Substitutions in a minibinder against peptide-methionine (R)-S-oxide reductase

The target is peptide-methionine (R)-S-oxide reductase from Panarthropoda.

Target sequence: MKVADMSRSKSSTTSQKSSSSGTGHQPPQDLTMEKKEELIAKLTPLQYHVTQEAGTERPFTGKYNKFYEKGTYICVVCSQELFSSETKYDSGCGWPAFNDVLDKGKVTLHTDPSIPGGNILLLITQPGRVRTEVRCAKCAAHMGHVFEDGPPPTRKRYCINSASIEFMPAGSERKDGSS

Starting minibinder: SEERRRRKEAVLEEIEAIAREELGEALAEELVRMLREFVEEGAFDDDRELRRFLASPQAEEVFRYFAKQQRVTPAQLERIERLARRLRRRLAAQ

The predicted pose of the binder on its target:
């Protein structure tokens, strides 16, 4: 029996990382423009159309529309974890639906006053029908929209294009070398 | 499967009449064509699932997708949205 005296190093040495407050951004999660361009270059035409052009995939055709395996959904562009299979439910809508995100900081929400035909009358006459766009918080990829008609307890329906996400089965490890 | 196909087609015929009233002939024909394509591609197991979809608020987003594909005017969009609400009320009672 040994190894009883393993931690006698007093830690009074510092002088390491500067705080992130000096630049006003979050260094560990920022993407460089070059890295983002590399990730975007790997997208299929449909993935590009959805994530970079705010397109909507054809209803009922997405690979995750009727898919309920256990795991985590990540952003197809930057691999940020976004949704758990535990929040995925069958809304019957023709696109994948989740009633919650993994964490509020994983997405950003944006007012979307667009309508077919380019008219913004919804903001003036029927503001309650203005949609809320969901984007990946890390890379700004368009994912879909969120609605207030989902099931309890959140009452949210995140209506997400399959082309904006990728599924990681439960128990799988990421291959980025950091676990 | 032939019986399921016929039952789904009967639903499409029922809603086509309503769509013609709201949208006019040409736009209603295009809408029903799109829905028939979803049926033939296997989106709905049977006529009850198709009715449930059309009776749901989520169908409005599919109709909005249709409106974008057809490059409709704002007035036509309003009629499509009204059609979706009308179908929701009618089919929820069945």
């Amino acid at each position: 029996m040994k190894v009883a005296d393993m931690s006698r190093s007093k830690s009074s040495t510092t002088s390491q990382k500067s705080s992130s407050s000096g630049t006003g951004h979050q260094p560990p999660q920022d993407l460089t423009m070059e890295k983002k361009e590399e990730l975007i270059a790997k997208l299929t035409p449909l993935q590009y159309h959805v994530t970079q052009e705010a397109g909507t995939e054809r209803p009922f055709t997405g690979k995750y529309n009727k898919f309920y395996e256990k795991g985590t959904y990540i952003c197809v562009v930057c691999s940020q974890e976004l949704f758990s299979s535990e929040t995925k439910y069958d809304s019957g809508c023709g696109w994948p639906a989740f009633n919650d995100v993994l964490d509020k900081g994983k997405v950003t929400l944006h007012t979307d006053p667009s309508i077919p035909g380019g008219n913004i009358l919804l903001l003036i006459t029927q503001p309650g029908r203005v949609r809320t766009e969901v984007r990946c918080a890390k890379c700004a990829a368009h994912m879909g929209h969120v609605f207030e008609d989902g099931p309890p307890p959140t009452r949210k329906r995140y209506c997400i294009n399959s082309a904006s996400i990728e599924f990681m089965p439960a128990g799988s490890e990421r291959k980025d070398g950091s676990s | 499967s032939e019986e399921r196909r016929r039952r789904k087609e009967a639903v499409l015929e029922e809603i086509e009449a309503i769509a013609r009233e709201e949208l006019g002939e040409a736009l209603a024909e295009e809408l029903v064509r799109m829905l028939r394509e979803f049926v033939e591609e296997g989106a709905f197991d049977d006529d009850r699932e198709l009715r449930r979809f059309l009776a749901s608020p989520q169908a409005e987003e599919v109709f909005r997708y249709f409106a974008k594909q057809q490059r409709v005017t704002p007035a036509q969009l309003e009629r499509i949205e009204r059609l979706a609400r009308r179908l929701r009320r009618r089919l929820a009672a069945q």

All structures and substitution effects described here are inferred from computational predictions, and none is measured.

The first design, E41W, is predicted to destabilize the complex severely. In the starting binder, Glu41 on helix 2 forms a salt bridge with target Arg58, whereas the variant cannot be placed reliably on the target. Tryptophan removes the charge and adds considerable bulk, and either could be responsible.

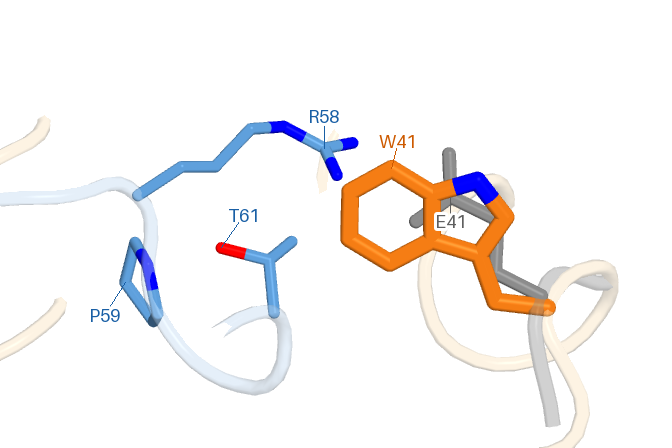
E41W overlaid on the earlier pose near target Arg58, Pro59 and Thr61, with the old side chain in gray, the new in orange and target residues in blue. Dashes in these pictures mark polar contacts in a single prediction; a bond that most other predictions lack is treated as absent in the text.

With Q69E, predicted affinity increases, and this design becomes the current lead. Neither glutamine nor glutamate at this helix 4 position touches the target consistently, so direct contacts do not explain the gain.

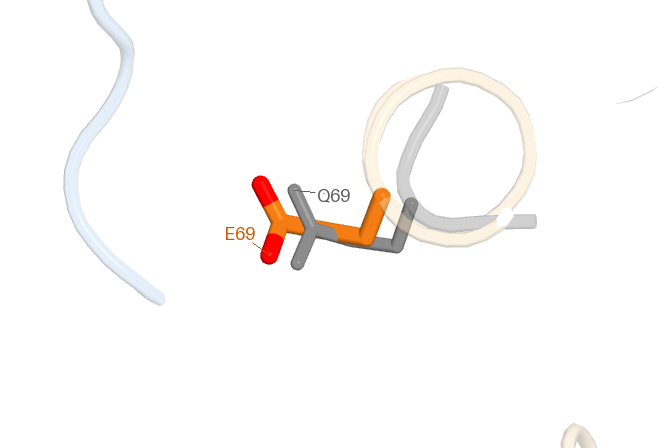
Q69E, with no target residue near enough to be drawn.

V32I+F53M+E60R is computed to be favorable and takes over as the current lead. Met53 on helix 3 rests against target Phe60, as the phenylalanine did, and position 32 stays out of contact. Binder Arg60 lies near the like-charged target Arg129, which is hardly an obvious advantage. Elsewhere, binder Glu49 gains a salt bridge to target Lys66 and binder Pro74 meets target Gly117, while a backbone hydrogen bond from binder Gly42 to Lys66 disappears. No single substitution can be credited.

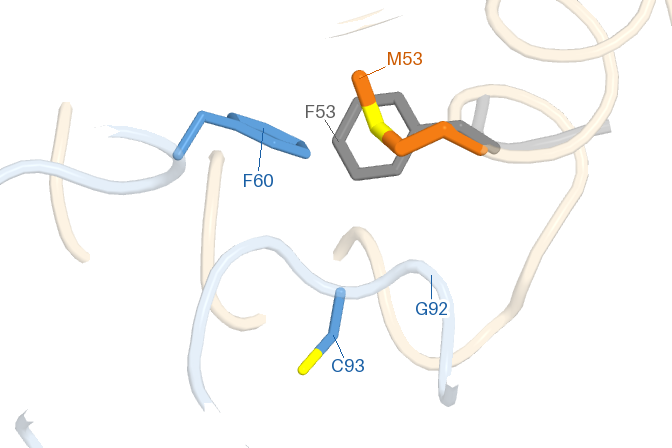
F53M beside target Phe60, Gly92 and Cys93.

E37A+R60G+Y65R is predicted to bind far more weakly than the current lead, and its binding mode is uncertain. Alanine cannot keep the salt bridge between binder Glu37 and target Arg58. Binder Tyr65, which lies against target Thr56, Arg58, Pro59 and Trp95, gives way to a positive charge beside that same arginine. Glycine at position 60 may also loosen helix 4.

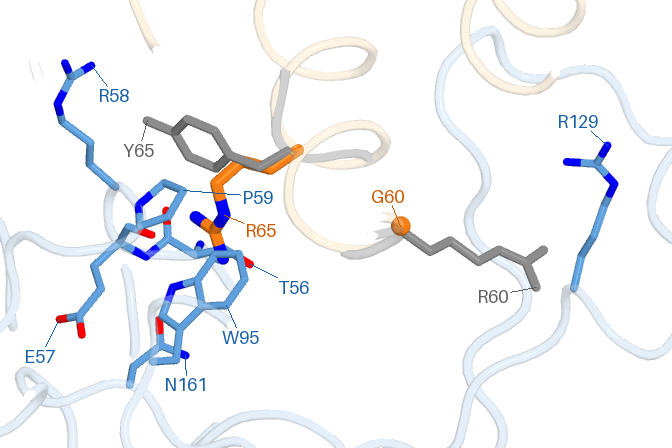
Y65R and R60G overlaid on the earlier pose near target Thr56, Arg58, Pro59, Trp95 and Arg129.

Predicted affinity also decreases sharply with E49T+E61M+Y65Q, for which no dependable arrangement emerges. The substitutions remove the charges that pair binder Glu49 with target Lys66 and binder Glu61 with target Arg131, along with the ring of Tyr65. Losing charge pairing and aromatic packing together plausibly accounts for the result.

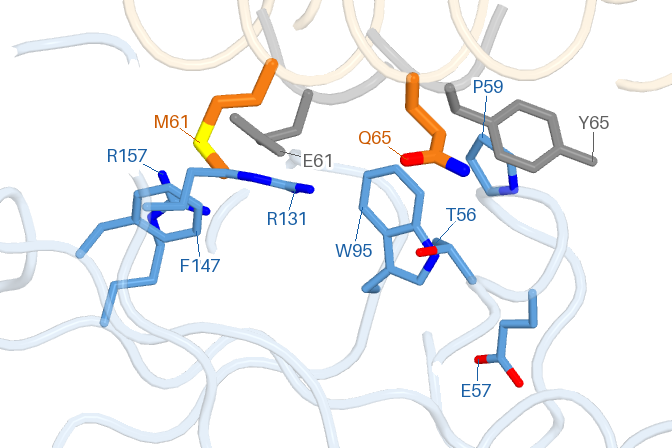
Y65Q and E61M overlaid on the earlier pose near target Pro59, Trp95, Arg131 and Phe147.

F38Y+Q58E is computed to be strongly unfavorable and leaves the binder's placement unresolved. In the current lead, Phe38 nestles against target Arg58, Pro59 and Phe60, where an added hydroxyl may not fit. Binder Gln58 hydrogen-bonds to target Asp149, which a glutamate would be expected to repel. Both substitutions are chemically modest, and either could be at fault.

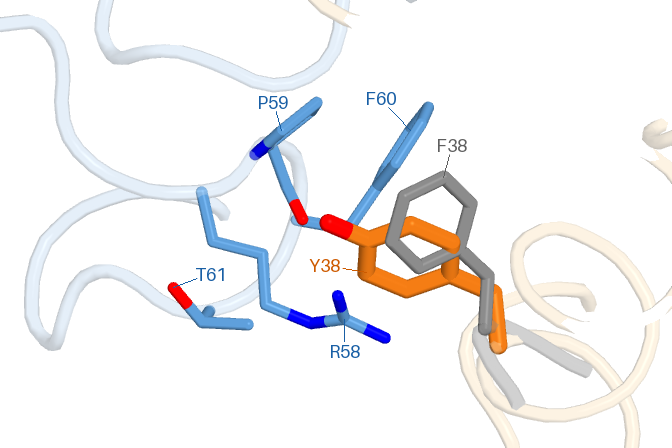
F38Y overlaid on the earlier pose near target Arg58, Pro59, Phe60 and Thr61.

L77K alone is predicted to destabilize the complex greatly, again without a trustworthy model of the bound state. Leu77 on helix 5 makes a nonpolar contact with target Pro116. Lysine probably suits this surface poorly, since it brings a positive charge to a hydrophobic patch near target Arg129.

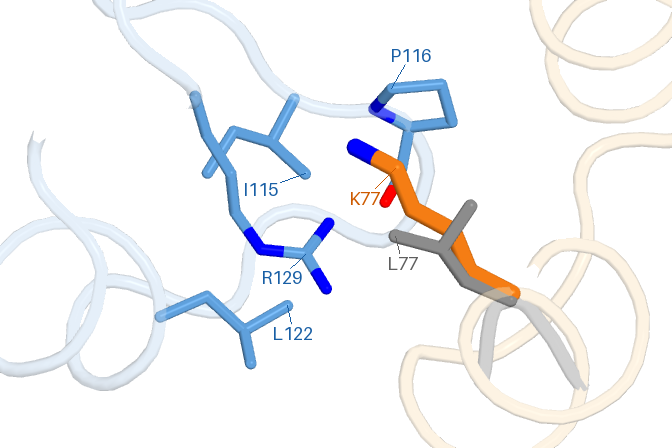
L77K overlaid on the earlier pose near target Ile115, Pro116, Leu122 and Arg129.

For E41D+F44M+E81Y, the predicted affinity falls steeply. Binder Glu41 only grazes target Arg58 and Thr61 in the current lead, and the shorter aspartate makes no lasting contact. Met44 preserves the loop's contact with target Phe60, though without an aromatic ring. Binder Tyr81 leans on target Arg129 but cannot reproduce the glutamate's salt bridge. Contact with the same partners is apparently insufficient when its chemistry changes.

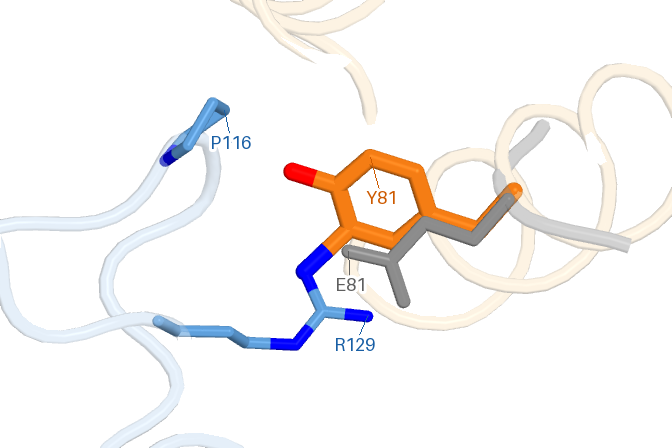
E81Y beside target Pro116 and Arg129.

A10R+E61D is predicted to stabilize the complex and becomes the current lead. Position 10 on helix 1 makes no regular target contact before or after. Binder Glu61 touches target Trp95 and Phe147 and pairs with Arg131, whereas Asp61 keeps the Trp95 contact and pairs with target Arg157 instead. The shorter acid may fit this site better, although an indirect contribution from Arg10 cannot be excluded.

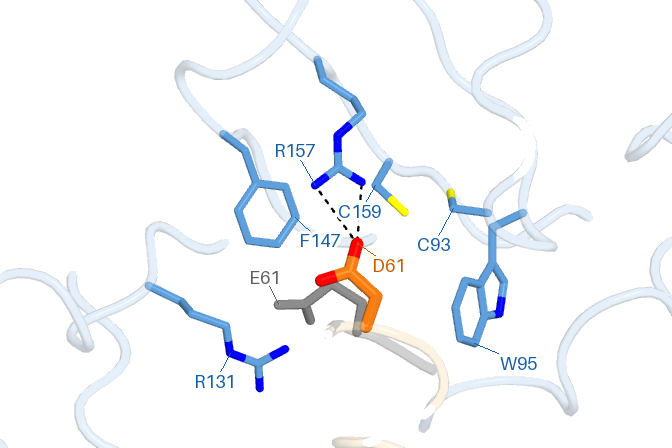
E61D among target Trp95, Arg131, Phe147 and Arg157.

Y65V+P74T is predicted to bind much more weakly. Binder Val65 retains target Pro59 and Trp95 but no longer reaches Thr56 or Arg58, while Thr74 touches target Asn119 just as the proline did. Binder Glu69 replaces Glu41 as a salt-bridge partner of Arg58, and binder Val62 loses target Phe60. The reduced coverage at position 65 is a likely cause, though it is not tested alone.

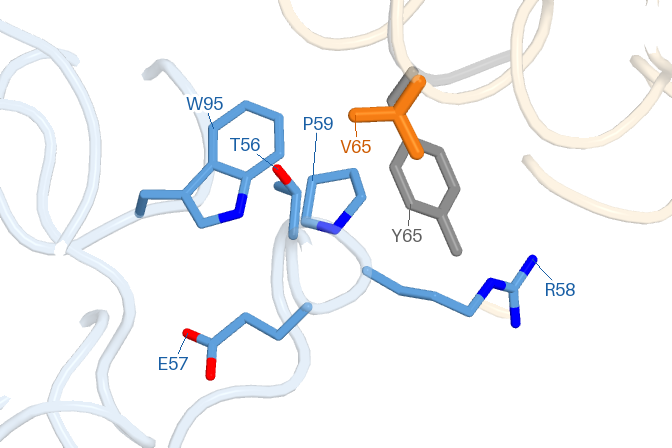
Y65V beside target Thr56, Arg58, Pro59 and Trp95.

F38V+E41D+F44V is computed to be highly unfavorable. Of the target residues Arg58, Pro59 and Phe60 covered by binder Phe38, valine retains only Phe60. Binder Val44 leaves Phe60 and merely brushes target Lys66, and Asp41 loses the salt bridge to Arg58. All these side chains are smaller than before, which suggests that this target loop needs fuller coverage.

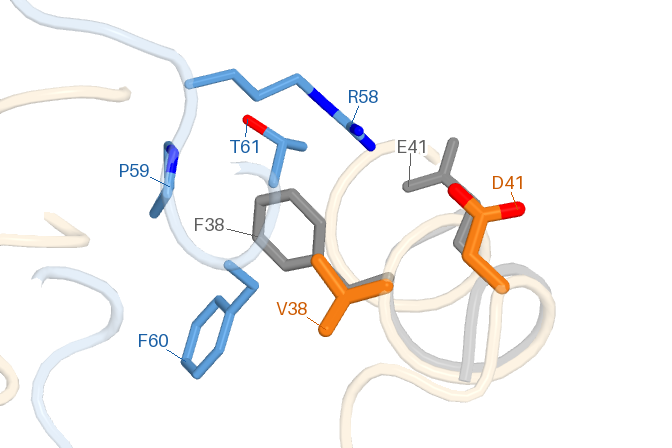
F38V and E41D beside target Arg58, Pro59, Phe60 and Thr61.

L77W leaves predicted affinity essentially unchanged and is not carried forward. Tryptophan lies against target Pro116 as leucine does, while binder Glu78 gains a salt bridge to target Arg129 and binder Arg60 approaches that same positive charge. Taken with L77K, this suggests that position 77 depends more on hydrophobic character than on exact size.

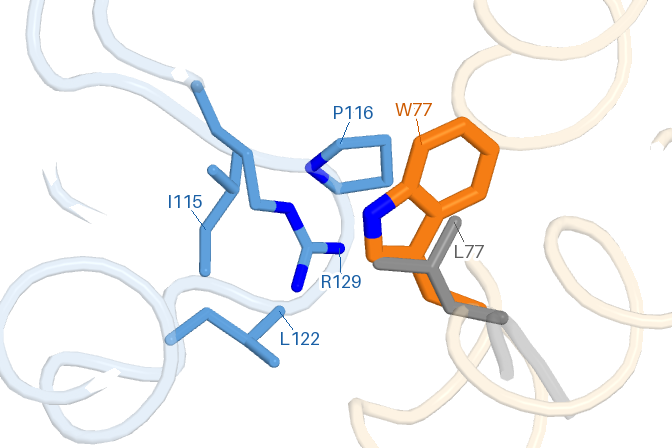
L77W beside target Ile115, Pro116, Leu122 and Arg129.

E41D+R64I is likewise computed to be about neutral, so the current lead stands. Binder Asp41 gives up the salt bridge to target Arg58. Binder Arg64 hydrogen-bonds to the backbone of target Ser114 and contacts Pro116 and Arg131, whereas isoleucine settles against target Ile115. Relief of the repulsion between Arg64 and Arg131 may offset these losses, although binder Lys68 now approaches Arg131. In this combination, at least, neither original residue appears essential.

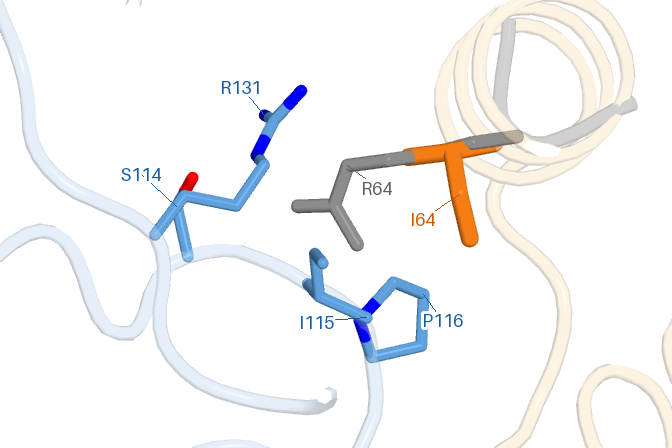
R64I beside target Ser114, Ile115, Pro116 and Arg131.

A67P+K68G+V72A brings a large decrease in predicted affinity. Binder Ala67 lies against target Pro116 and Lys68 touches it lightly, but neither replacement holds a contact, and Ala72 remains as peripheral as the valine. Adjacent proline and glycine residues probably disturb helix 4. Consistent with this, binder Asp61 loses target Trp95 and binder Arg64 loses Pro116, and the salt bridge from binder Glu81 to target Arg129 also disappears.

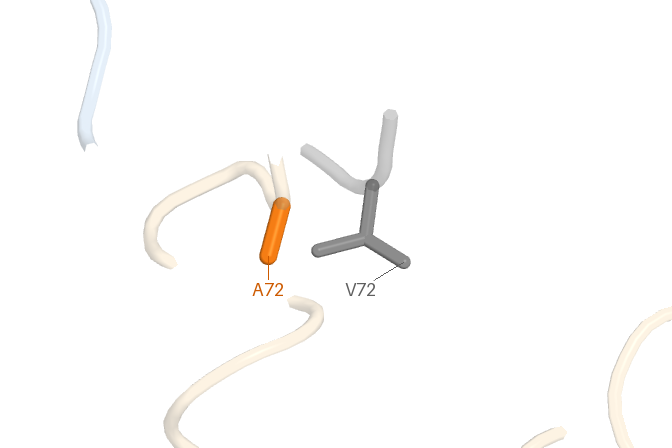
V72A, with the old binder overlaid on the new pose and no target residue near enough to be drawn.

Q58F+D61P+R64W is predicted to destabilize the complex. Binder Phe58 adds a contact with target Ser91, and binder Trp64 spreads over target Ile115, Pro116, Arg129 and Arg131. However, the hydrogen bonds to target Asp149 and Ser114 are gone, and binder Pro61 keeps target Trp95 without the salt bridge to Arg157. The extra packing seems not to repay these polar losses and the possible strain of a proline within helix 4.

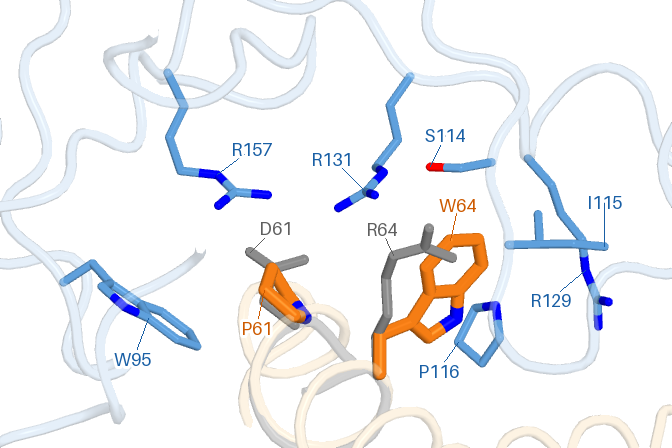
R64W and D61P among target Trp95, Ile115, Pro116, Arg129, Arg131 and Arg157.

Binding is predicted to be far weaker with E41D+R64F+Y65I. Binder Asp41 again loses target Arg58, which pairs with binder Glu69, and binder Phe64 covers target Ile115, Pro116 and Arg131 without the hydrogen bond to Ser114. Binder Ile65 keeps target Thr56 and Trp95 but loses Arg58 and Pro59. Because E41D+R64I is tolerated, suspicion falls mainly on the loss of Tyr65, though phenylalanine at position 64 may contribute.

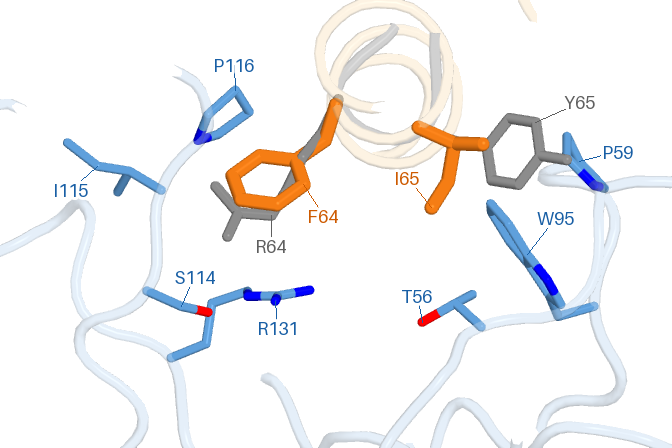
R64F and Y65I among target Thr56, Pro59, Trp95, Ile115, Pro116 and Arg131.

M53N+Q58S is computed to be markedly unfavorable. Binder Asn53 touches target Phe60 and Gly92, but puts a polar amide against a ring previously met by methionine. Binder Ser58 contacts target Cys93 and Arg157 and lacks the hydrogen bond to Asp149. Either change could outweigh the new salt bridge between binder Arg52 and target Asp90.

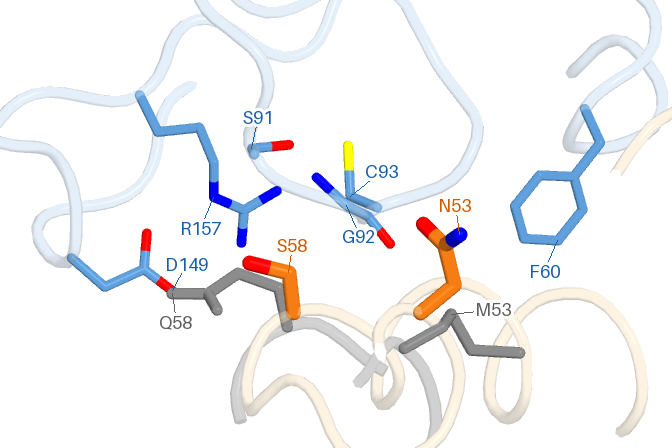
Q58S and M53N near target Phe60, Gly92, Cys93, Asp149 and Arg157.

The best design overall is therefore the lead carrying A10R+V32I+F53M+E60R+E61D+Q69E. It is predicted to bind far more tightly than the starting minibinder, with a confidently modelled interface.

Final sequence: SEERRRRKERVLEEIEAIAREELGEALAEELIRMLREFVEEGAFDDDRELRRMLASPQARDVFRYFAKEQRVTPAQLERIERLARRLRRRLAAQ

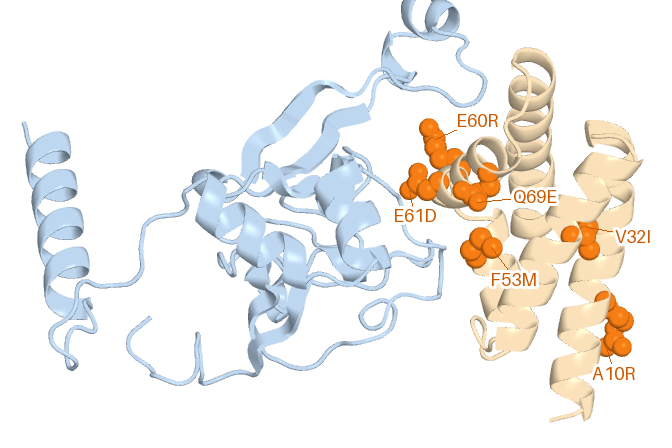
The final complex, with the target in pale blue, the binder in pale orange and side chains that differ from the start as orange spheres.

The predictions favor a binder that covers target Arg58, Pro59, Phe60 and Trp95 with substantial aromatic or hydrophobic side chains, here Phe38, Phe44, Met53 and Tyr65. Every design that replaces Tyr65 fares much worse, although each also carries other substitutions. Target Pro116 is best met by a hydrophobic residue at binder position 77, either leucine or tryptophan, with Ala67 alongside.

Around this packing, the models favor acids facing the target's basic residues: binder Glu37 and Glu41 at Arg58, Glu49 at Lys66, Asp61 at Arg157 and Glu81 at Arg129. Binder Gln58 supplies a hydrogen bond to target Asp149, and Glu69 helps without a steady contact. Positions 41 and 64 allow some variation. The changes to avoid, on these predictions, are tryptophan at 41 and lysine at 77 and, less certainly because they occur only in combinations, smaller or more polar residues in the hydrophobic patch, removal of the other paired acids, and proline or glycine within helix 4.